Substitutions in a nanobody against a YbjN domain-containing protein

The target was a YbjN domain-containing protein from a Coatesbacteria bacterium: MATPKDIEGYLDKSGYDFEKVDYGVWTINLPDLGKIAITHNEPLVVIRMKVADLPRKKGLEELYRKLLEMNSDEVVHGAFSIKGDSVILVDTLEDSKLDENELVASISSLEFAASRSIPVIKDYMGK

The starting nanobody, numbered sequentially along its chain, was: QVQLQESGGGLVAAGGSLRLSCAASGNVKRILDAGWYRQAPGKERELVASITSSGSTKYADSVKGRFTISRDNAKNTVYLAMASLKPEDTAVYYCAAEIIYREEGRPDIYDIEDYWGQGTQVTVSS

The two are predicted to dock like this:
């Protein structure tokens, strides 16, 4: 069962630019993409990242469909989600099976998905 | 609900000093990166000073040596000390902060969002 100390060790070895905010709470800075929040809430490790604000326009159904298609076709770990007026990426891991490879795979999946989503979301925000 | 509140603006004579404060309230765990911006009439909003979560700072050339950004994490507050004020510093000053906060109604899950204050007027008389 991975403890917060174990998770912090994995982050340290990963080479990601991370910061401890509190016991069981970390941030990762992804240059030009934003920050990931990581929370250890036993028995879960929750990984969340805001990708974009939703435009205050009608006709977002095509964007939502595209994000869902990306979840199926391109996102390896985690998924795009809508939270209020934001597009986010979320992954949730069990701490009982968590090792460095699994944590890094989740982080890198969200990083890649976020990077891929920029031109997609920009197209809909531009009209 | 997370909010940013600026205070400390006002009217001051040239050469004078002001200290702006920006306090985060609500389910705030911590302010991460933050900055002060200003917008003078007829101009675009410009970055004045920024401070990272680790404390690294940057300043616009027009304010270097006169302004100091700082933070107090225990109070969830960011400050801008302004000295040797000039009429050209007259603007509405806005605080912007990247905040990690706890969602209500979920297990302890934290999200990161950007927030802006409403702005505070600084007027420097000649």
């Amino acid at each position: 069962m991975a403890t917060p100390k174990d998770i912090e060790g994995y982050l340290d070895k990963s080479g990601y630019d991370f910061e401890k905010v509190d016991y069981g709470v970390w941030t990762i800075n992804l240059p030009d993409l934003g920050k990931i929040a990581i929370t250890h809430n036993e028995p879960l490790v929750v990984i969340r990242m805001k990708v974009a604000d939703l435009p205050r326009k009608k006709g977002l159904e095509e964007l939502y469909r595209k994000l869902l298609e990306m979840n199926s076709d391109e996102v390896v770990h985690g998924a795009f989600s809508i939270k209020g007026d934001s597009v986010i990426l979320v992954d949730t891991l069990e701490d009982s099976k968590l090792d460095e490879n699994e944590l890094v795979a989740s982080i890198s999946s969200l990083e890649f998905a976020a990077s891929r989503s920029i031109p997609v979301i920009k197209d809909y925000m531009g009209k | 609900q997370v909010q940013l509140q600026e205070s400390g603006g006002g009217l001051v004579a040239a050469g004078g000093s002001l200290r702006l404060s920006c306090a985060a309230s609500g389910n705030v765990k911590r302010i991460l990166d933050a900055g002060w911006y200003r917008q003078a009439p007829g101009k675009e909003r410009e970055l004045v000073a920024s401070i990272t979560s680790s404390g690294s700072t940057k300043y616009a050339d027009s304010v270097k040596g006169r302004f100091t950004i700082s933070r107090d994490n225990a109070k969830n507050t960011v400050y801008l000390a302004m000295a040797s004020l000039k009429p050209e510093d007259t603007a509405v000053y806005y605080c912007a902060a990247e905040i990690i906060y706890r969602e209500e109604g979920r297990p302890d899950i934290y999200d990161i969002e950007d927030y802006w204050g409403q702005g505070t007027q600084v007027t420097v008389s000649s």

All structures and binding outcomes here came from computed models of the interface, and none was measured.

Together, p.Arg30Tyr and p.Tyr110Phe were predicted to make the binder far less potent than the starting design, which remained the template, the best design so far. Binder Tyr30 still touched target Val21 but lacked arginine's salt bridge to target Glu19. Binder Phe110 kept the packing against target Val25 and Thr39 but lost the backbone hydrogen bond to the latter, suggesting that packing alone was insufficient.

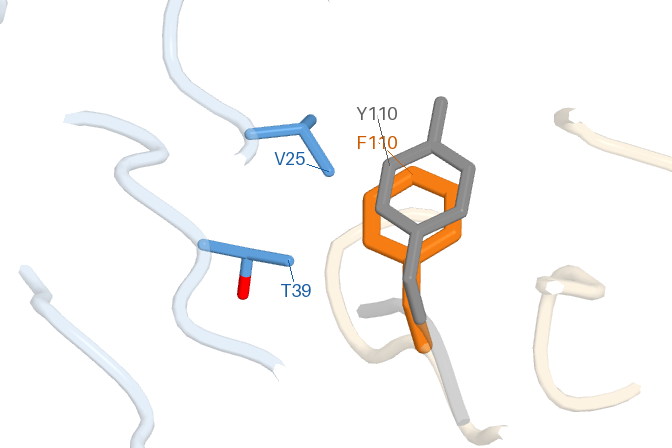
The p.Tyr110Phe substitution, with the old side chain gray, the new one orange, and target Val25 and Thr39 blue. Only one of the repeated predictions is pictured each time, with dashes for its possible hydrogen bonds; the text counts only contacts that most of the models share.

The pair p.Ser54Arg and p.Glu113Asp strengthened predicted binding and became part of the template. In CDR2, Ser54 had only grazed target Glu19, whereas the longer, positive Arg54 formed a salt bridge with target Asp17 and hydrogen-bonded to the backbone of target Phe18. In CDR3, Asp113 preserved the salt bridge to target Lys50. Arginine's new contacts offered a plausible explanation, although neither substitution was tested alone.

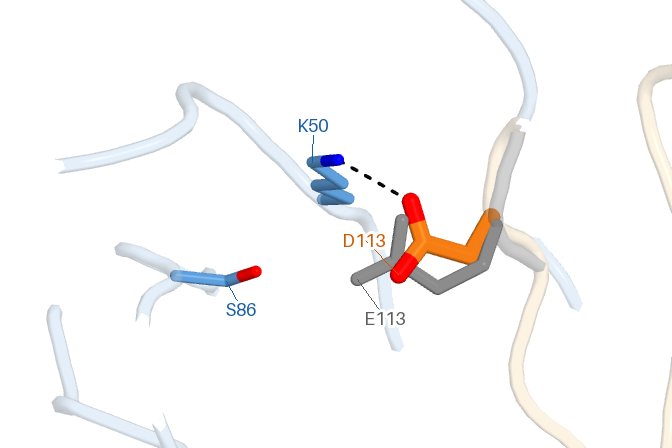
The p.Glu113Asp substitution beside target Lys50 and Ser86.

The binder with p.Leu32Ser and p.Asp111Tyr fell far short of the template in predicted binding. In CDR1, Ser32 exchanged packing on target Thr27 for a hydrogen bond to target Lys35. Binder Tyr111 lay against target Arg48 and Lys83, but its neutral ring could not reproduce aspartate's salt bridges to them, probably a costly loss.

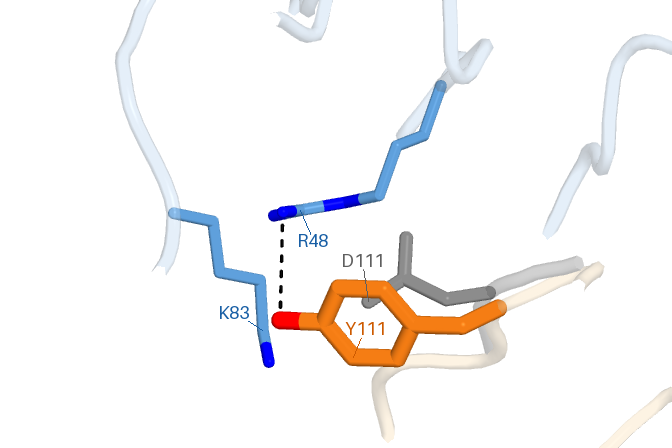
The p.Asp111Tyr substitution beside target Arg48 and Lys83.

The p.Tyr101Asp and p.Asp113Gln variant was expected to lose much of the template's affinity. Binder Tyr101 had hydrogen-bonded to target Lys83, while the shorter aspartate found no lasting partner. Binder Gln113 gave up the salt bridge to target Lys50, and although binder Asp114 took it over, that apparently did not compensate.

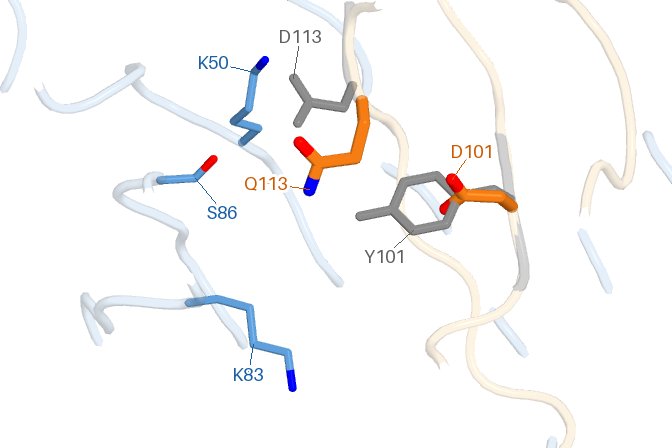
The p.Asp113Gln and p.Tyr101Asp substitutions with target Lys50, Lys83 and Ser86.

Introducing p.Arg54Phe and p.Ile109Thr rendered the modelled binder less potent than the template. Binder Phe54 rested on target Glu19, without arginine's bonds to target Asp17 and Phe18. Binder Thr109 stayed against target Val46 and Arg48 and added a hydrogen bond to target Thr39, so the lost CDR2 bonds seemed the likelier cause.

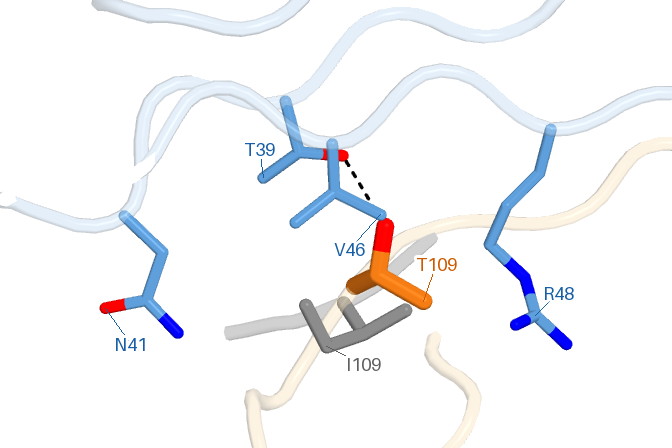
The p.Ile109Thr substitution among target Thr39, Asn41, Val46 and Arg48.

Combining p.Asp33Tyr with p.Glu98Trp greatly weakened predicted binding. Binder Asp33 and Glu98 had each formed a salt bridge with target Lys35. With bulky, neutral rings in their place, the binder could not be positioned reliably, so lost charge pairing and crowding were only possible explanations.

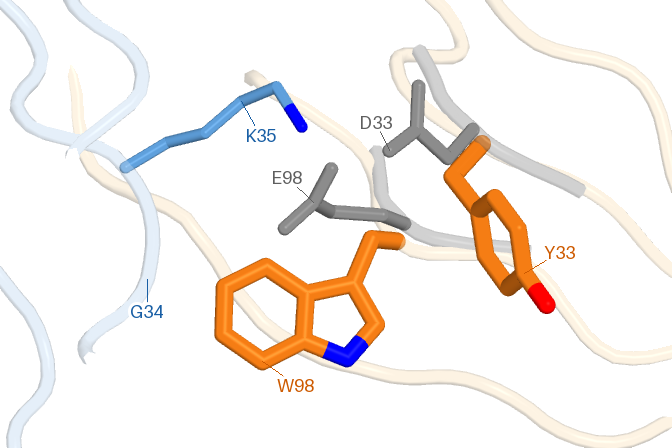
The p.Glu98Trp and p.Asp33Tyr substitutions, laid onto the earlier pose, near target Gly34 and Lys35.

The binder with p.Lys29Leu and p.Tyr110Ala was predicted to outbind the template, and replaced it. In CDR1, Leu29 gave up lysine's salt bridge to target Asp22 but packed against that residue and target Val25. Binder Ala110 shed the ring's contacts with target Val25 and Thr39 while keeping its backbone hydrogen bond to the latter. Leucine may have taken over covering the hydrophobic valine, making the ring dispensable.

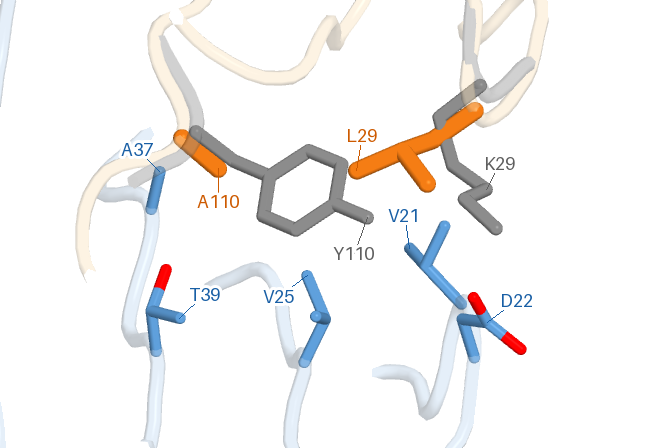
The p.Tyr110Ala and p.Lys29Leu substitutions with target Val21, Asp22, Val25 and Thr39.

The p.Leu29Pro and p.Ile112Tyr variant suffered a large loss of computed affinity. Binder Pro29 no longer held target Asp22 or Val25, and proline may have constrained CDR1. Binder Tyr112 retained isoleucine's packing on target Lys35 and Ala37 and added hydrogen bonds to the backbone of target Lys35 and Lys50, evidently without rescuing the pair.

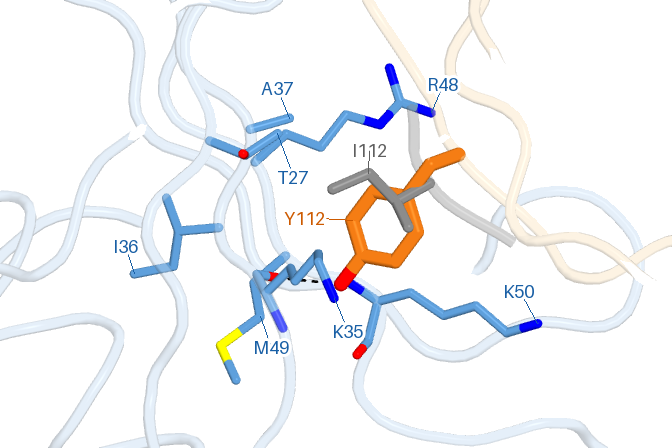
The p.Ile112Tyr substitution among target Lys35, Ala37, Arg48 and Lys50.

With p.Leu32His and p.Asp33Leu, the binder was predicted to be far less potent than the template. Binder His32 replaced packing on target Thr27 with hydrogen bonds to it and target Glu19. Binder Leu33 lost the salt bridge to target Lys35 and made no stable contact, again suggesting that this lysine needed acidic partners.

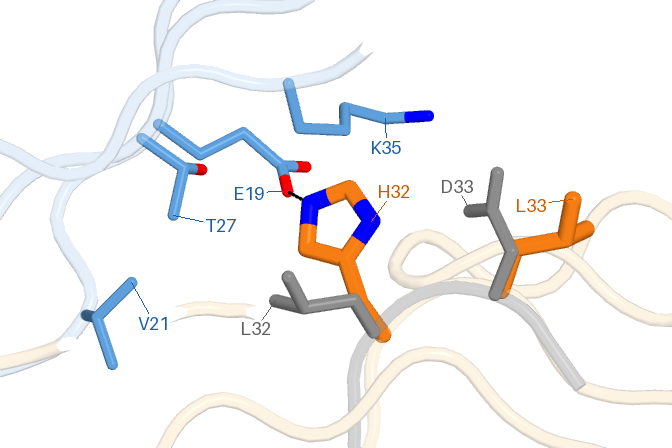
The p.Leu32His and p.Asp33Leu substitutions with target Glu19, Thr27 and Lys35.

The substitutions p.Ala110Tyr and p.Asp113Trp weakened modelled binding. The restored binder Tyr110 covered target Val25 and Thr39 but lacked the backbone hydrogen bond, and binder Leu29 lost contact with that valine. Binder Trp113 spread along target Lys50 through Asp53, hydrogen-bonding to the aspartate but forfeiting the salt bridge to the lysine. Broader contact apparently did not repay these losses.

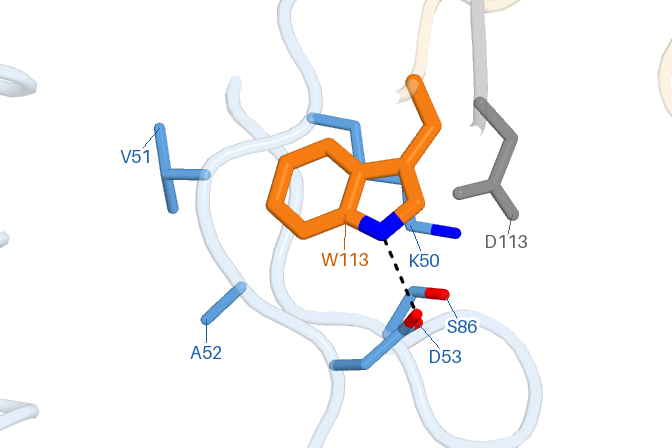
The p.Asp113Trp substitution beside target Lys50, Val51, Ala52 and Asp53.

The binder carrying p.Ile100Glu and p.Asp113Val badly underperformed the template in the predictions. Binder Ile100 had rested on target Val21, and binder Asp113 had paired with target Lys50. No dependable pose emerged, but placing a charge by the valine while removing one by the lysine plausibly mismatched both sites.

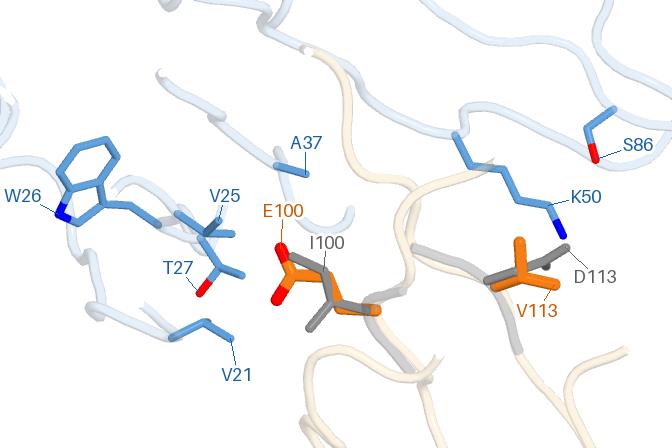
The p.Ile100Glu and p.Asp113Val substitutions, laid onto the earlier pose, near target Val21, Val25 and Lys50.

The p.Leu29Arg and p.Asp111Gln variant was expected to lose affinity. Binder Arg29 kept contact with target Val25 and formed a salt bridge to target Asp22. Binder Gln111, however, offered a neutral hydrogen bond to target Arg48 in place of salt bridges to target Arg48 and Lys83, which probably outweighed that gain.

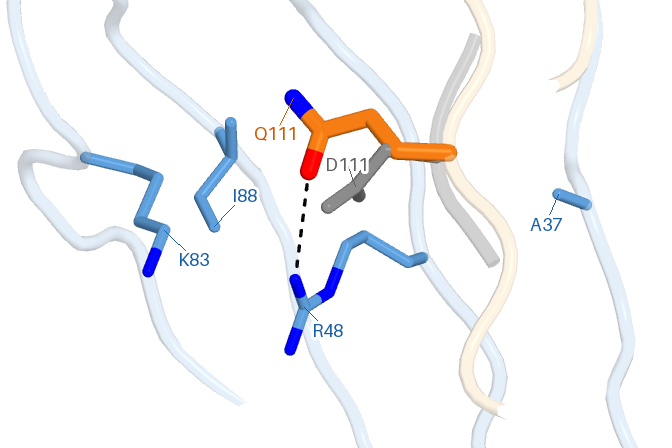
The p.Asp111Gln substitution among target Ala37, Arg48, Lys83 and Ile88.

Together, p.Ile109Val and p.Ala110Thr left the modelled binder about as potent as the template and were not carried forward. Binder Val109 leaned on target Arg48 as isoleucine had. Binder Thr110 preserved the backbone hydrogen bond to target Thr39, adding a side-chain bond and packing there and on target Val25, with no evident net benefit.

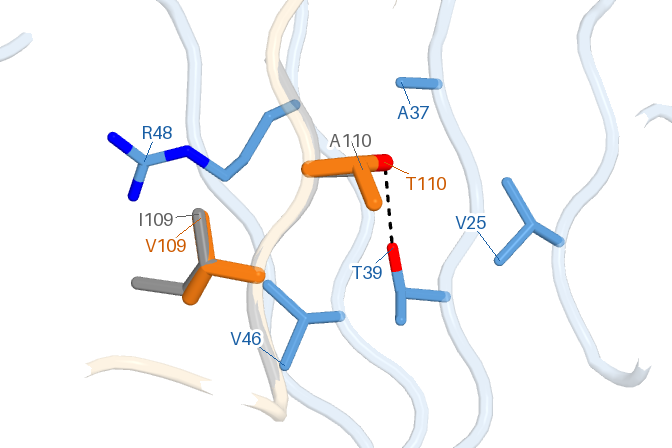
The p.Ala110Thr and p.Ile109Val substitutions with target Val25, Thr39 and Arg48.

The pair p.Leu32Gln and p.Asp113Asn weakened predicted binding. Binder Gln32 hydrogen-bonded to target Thr27 where leucine had packed, and binder Asn113 reduced the salt bridge with target Lys50 to a hydrogen bond. Both roughly preserved size, suggesting that nonpolar packing, negative charge or both mattered.

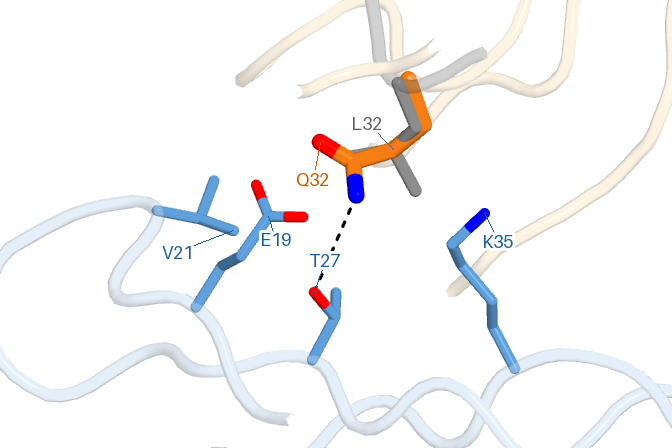
The p.Leu32Gln substitution among target Glu19, Val21, Thr27 and Lys35.

The binder with p.Ser53Asp and p.Asp111Thr trailed the template in computed binding. Binder Ser53 had hydrogen-bonded to target Glu19, whereas aspartate put a like charge beside it, probably causing repulsion. Binder Thr111 hydrogen-bonded to target Arg48 but lost the salt bridges to it and target Lys83.

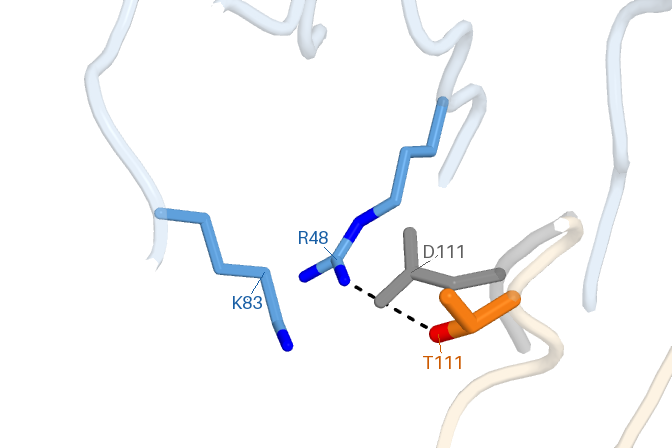
The p.Asp111Thr substitution beside target Arg48 and Lys83.

The p.Glu98Trp and p.Ile109Trp variant was predicted to lose affinity sharply. Binder Trp98 lay on target Lys50 instead of pairing with target Lys35, while binder Trp109 left target Arg48 for target Asn41 and the backbone of target Glu42. The whole binder shifted, perhaps to accommodate the large rings, and its Asp33 also lost the salt bridge to target Lys35.

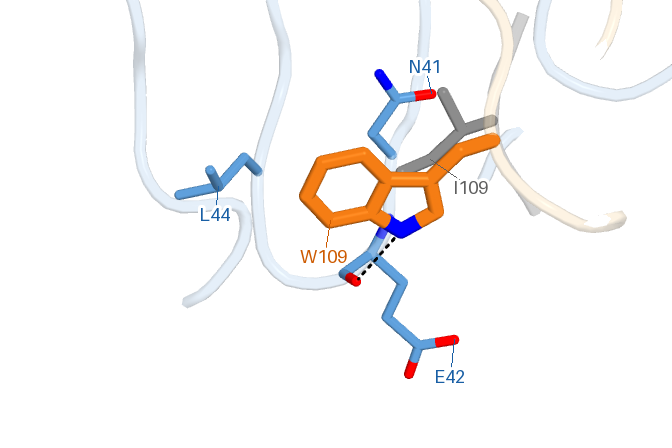
The p.Ile109Trp substitution near target Asn41, Glu42 and Leu44, with the old binder laid onto the new pose.

Introducing p.Arg30Leu and p.Ile112Leu was expected to make the binder less potent than the template. Binder Leu30 still touched target Val21 but could not supply arginine's hydrogen bond to its backbone. Binder Leu112 kept isoleucine's partners, target Lys35 and Ala37, although neighboring binder Asp111 lost packing. Either the missing bond or the altered branching could have contributed.

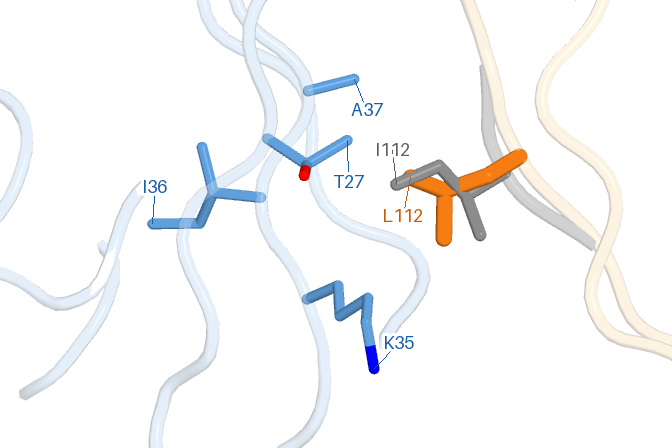
The p.Ile112Leu substitution among target Thr27, Lys35, Ile36 and Ala37.

Combining p.Arg30Glu with p.Ile112Gly greatly weakened computed binding. Binder Glu30 traded the hydrogen bond to the backbone of target Val21 for a salt bridge with target Lys35, which binder Asp33 lost as the pose shifted. Binder Gly112 had no side chain to set against target Lys35 and Ala37, possibly removing an anchor for CDR3.

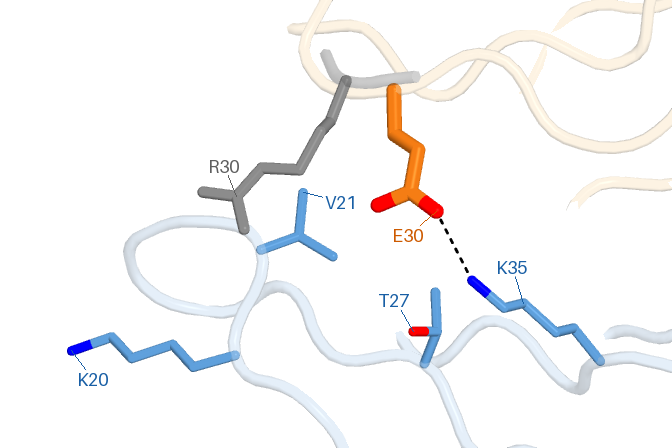
The p.Arg30Glu substitution among target Lys20, Val21, Thr27 and Lys35.

The best design overall carried p.Lys29Leu, p.Ser54Arg, p.Tyr110Ala and p.Glu113Asp. Its interface was confidently modelled, and its predicted binding was far better than that of the starting design.

Its sequence was: QVQLQESGGGLVAAGGSLRLSCAASGNVLRILDAGWYRQAPGKERELVASITSRGSTKYADSVKGRFTISRDNAKNTVYLAMASLKPEDTAVYYCAAEIIYREEGRPDIADIDDYWGQGTQVTVSS

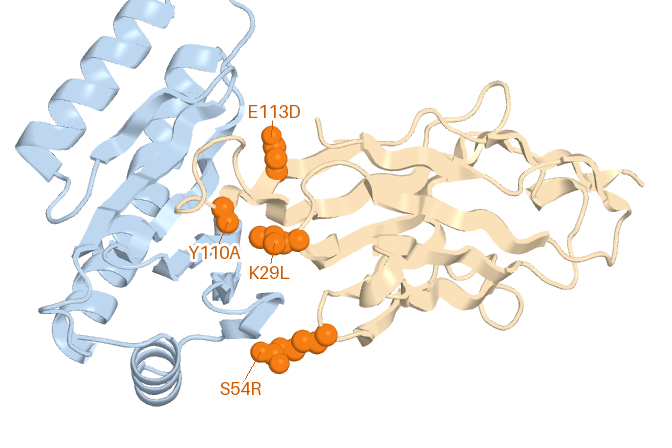
The final complex, with the target pale blue, the binder pale orange, and side chains differing from the start as orange spheres.

Because substitutions came in pairs, preferences at single positions remained inferences. The predictions favored a binder that matched the charges on the target's strands: binder Asp33 and Glu98 at target Lys35, binder Asp111 at target Arg48 and Lys83, and binder Asp113 at target Lys50. Every variant that neutralized one of these acids fared worse. The acidic patch at target Asp17 and Glu19 instead suited binder Arg54, with a neutral hydrogen-bond donor at position 53.

Elsewhere, the predictions favored aliphatic binder side chains: Leu29 on target Val25, Leu32 on target Thr27, Ile100 on target Val21, and Ile112 on target Lys35 and Ala37. They also favored binder Arg30 bonded to the target backbone, isoleucine or valine at binder position 109, and a small residue at 110 that kept its backbone hydrogen bond to target Thr39. The changes to avoid were large rings or neutral groups replacing the paired acids, an acid at binder position 53, and polar residues, proline or glycine at binder positions 29, 32, 100 and 112 where those were tried.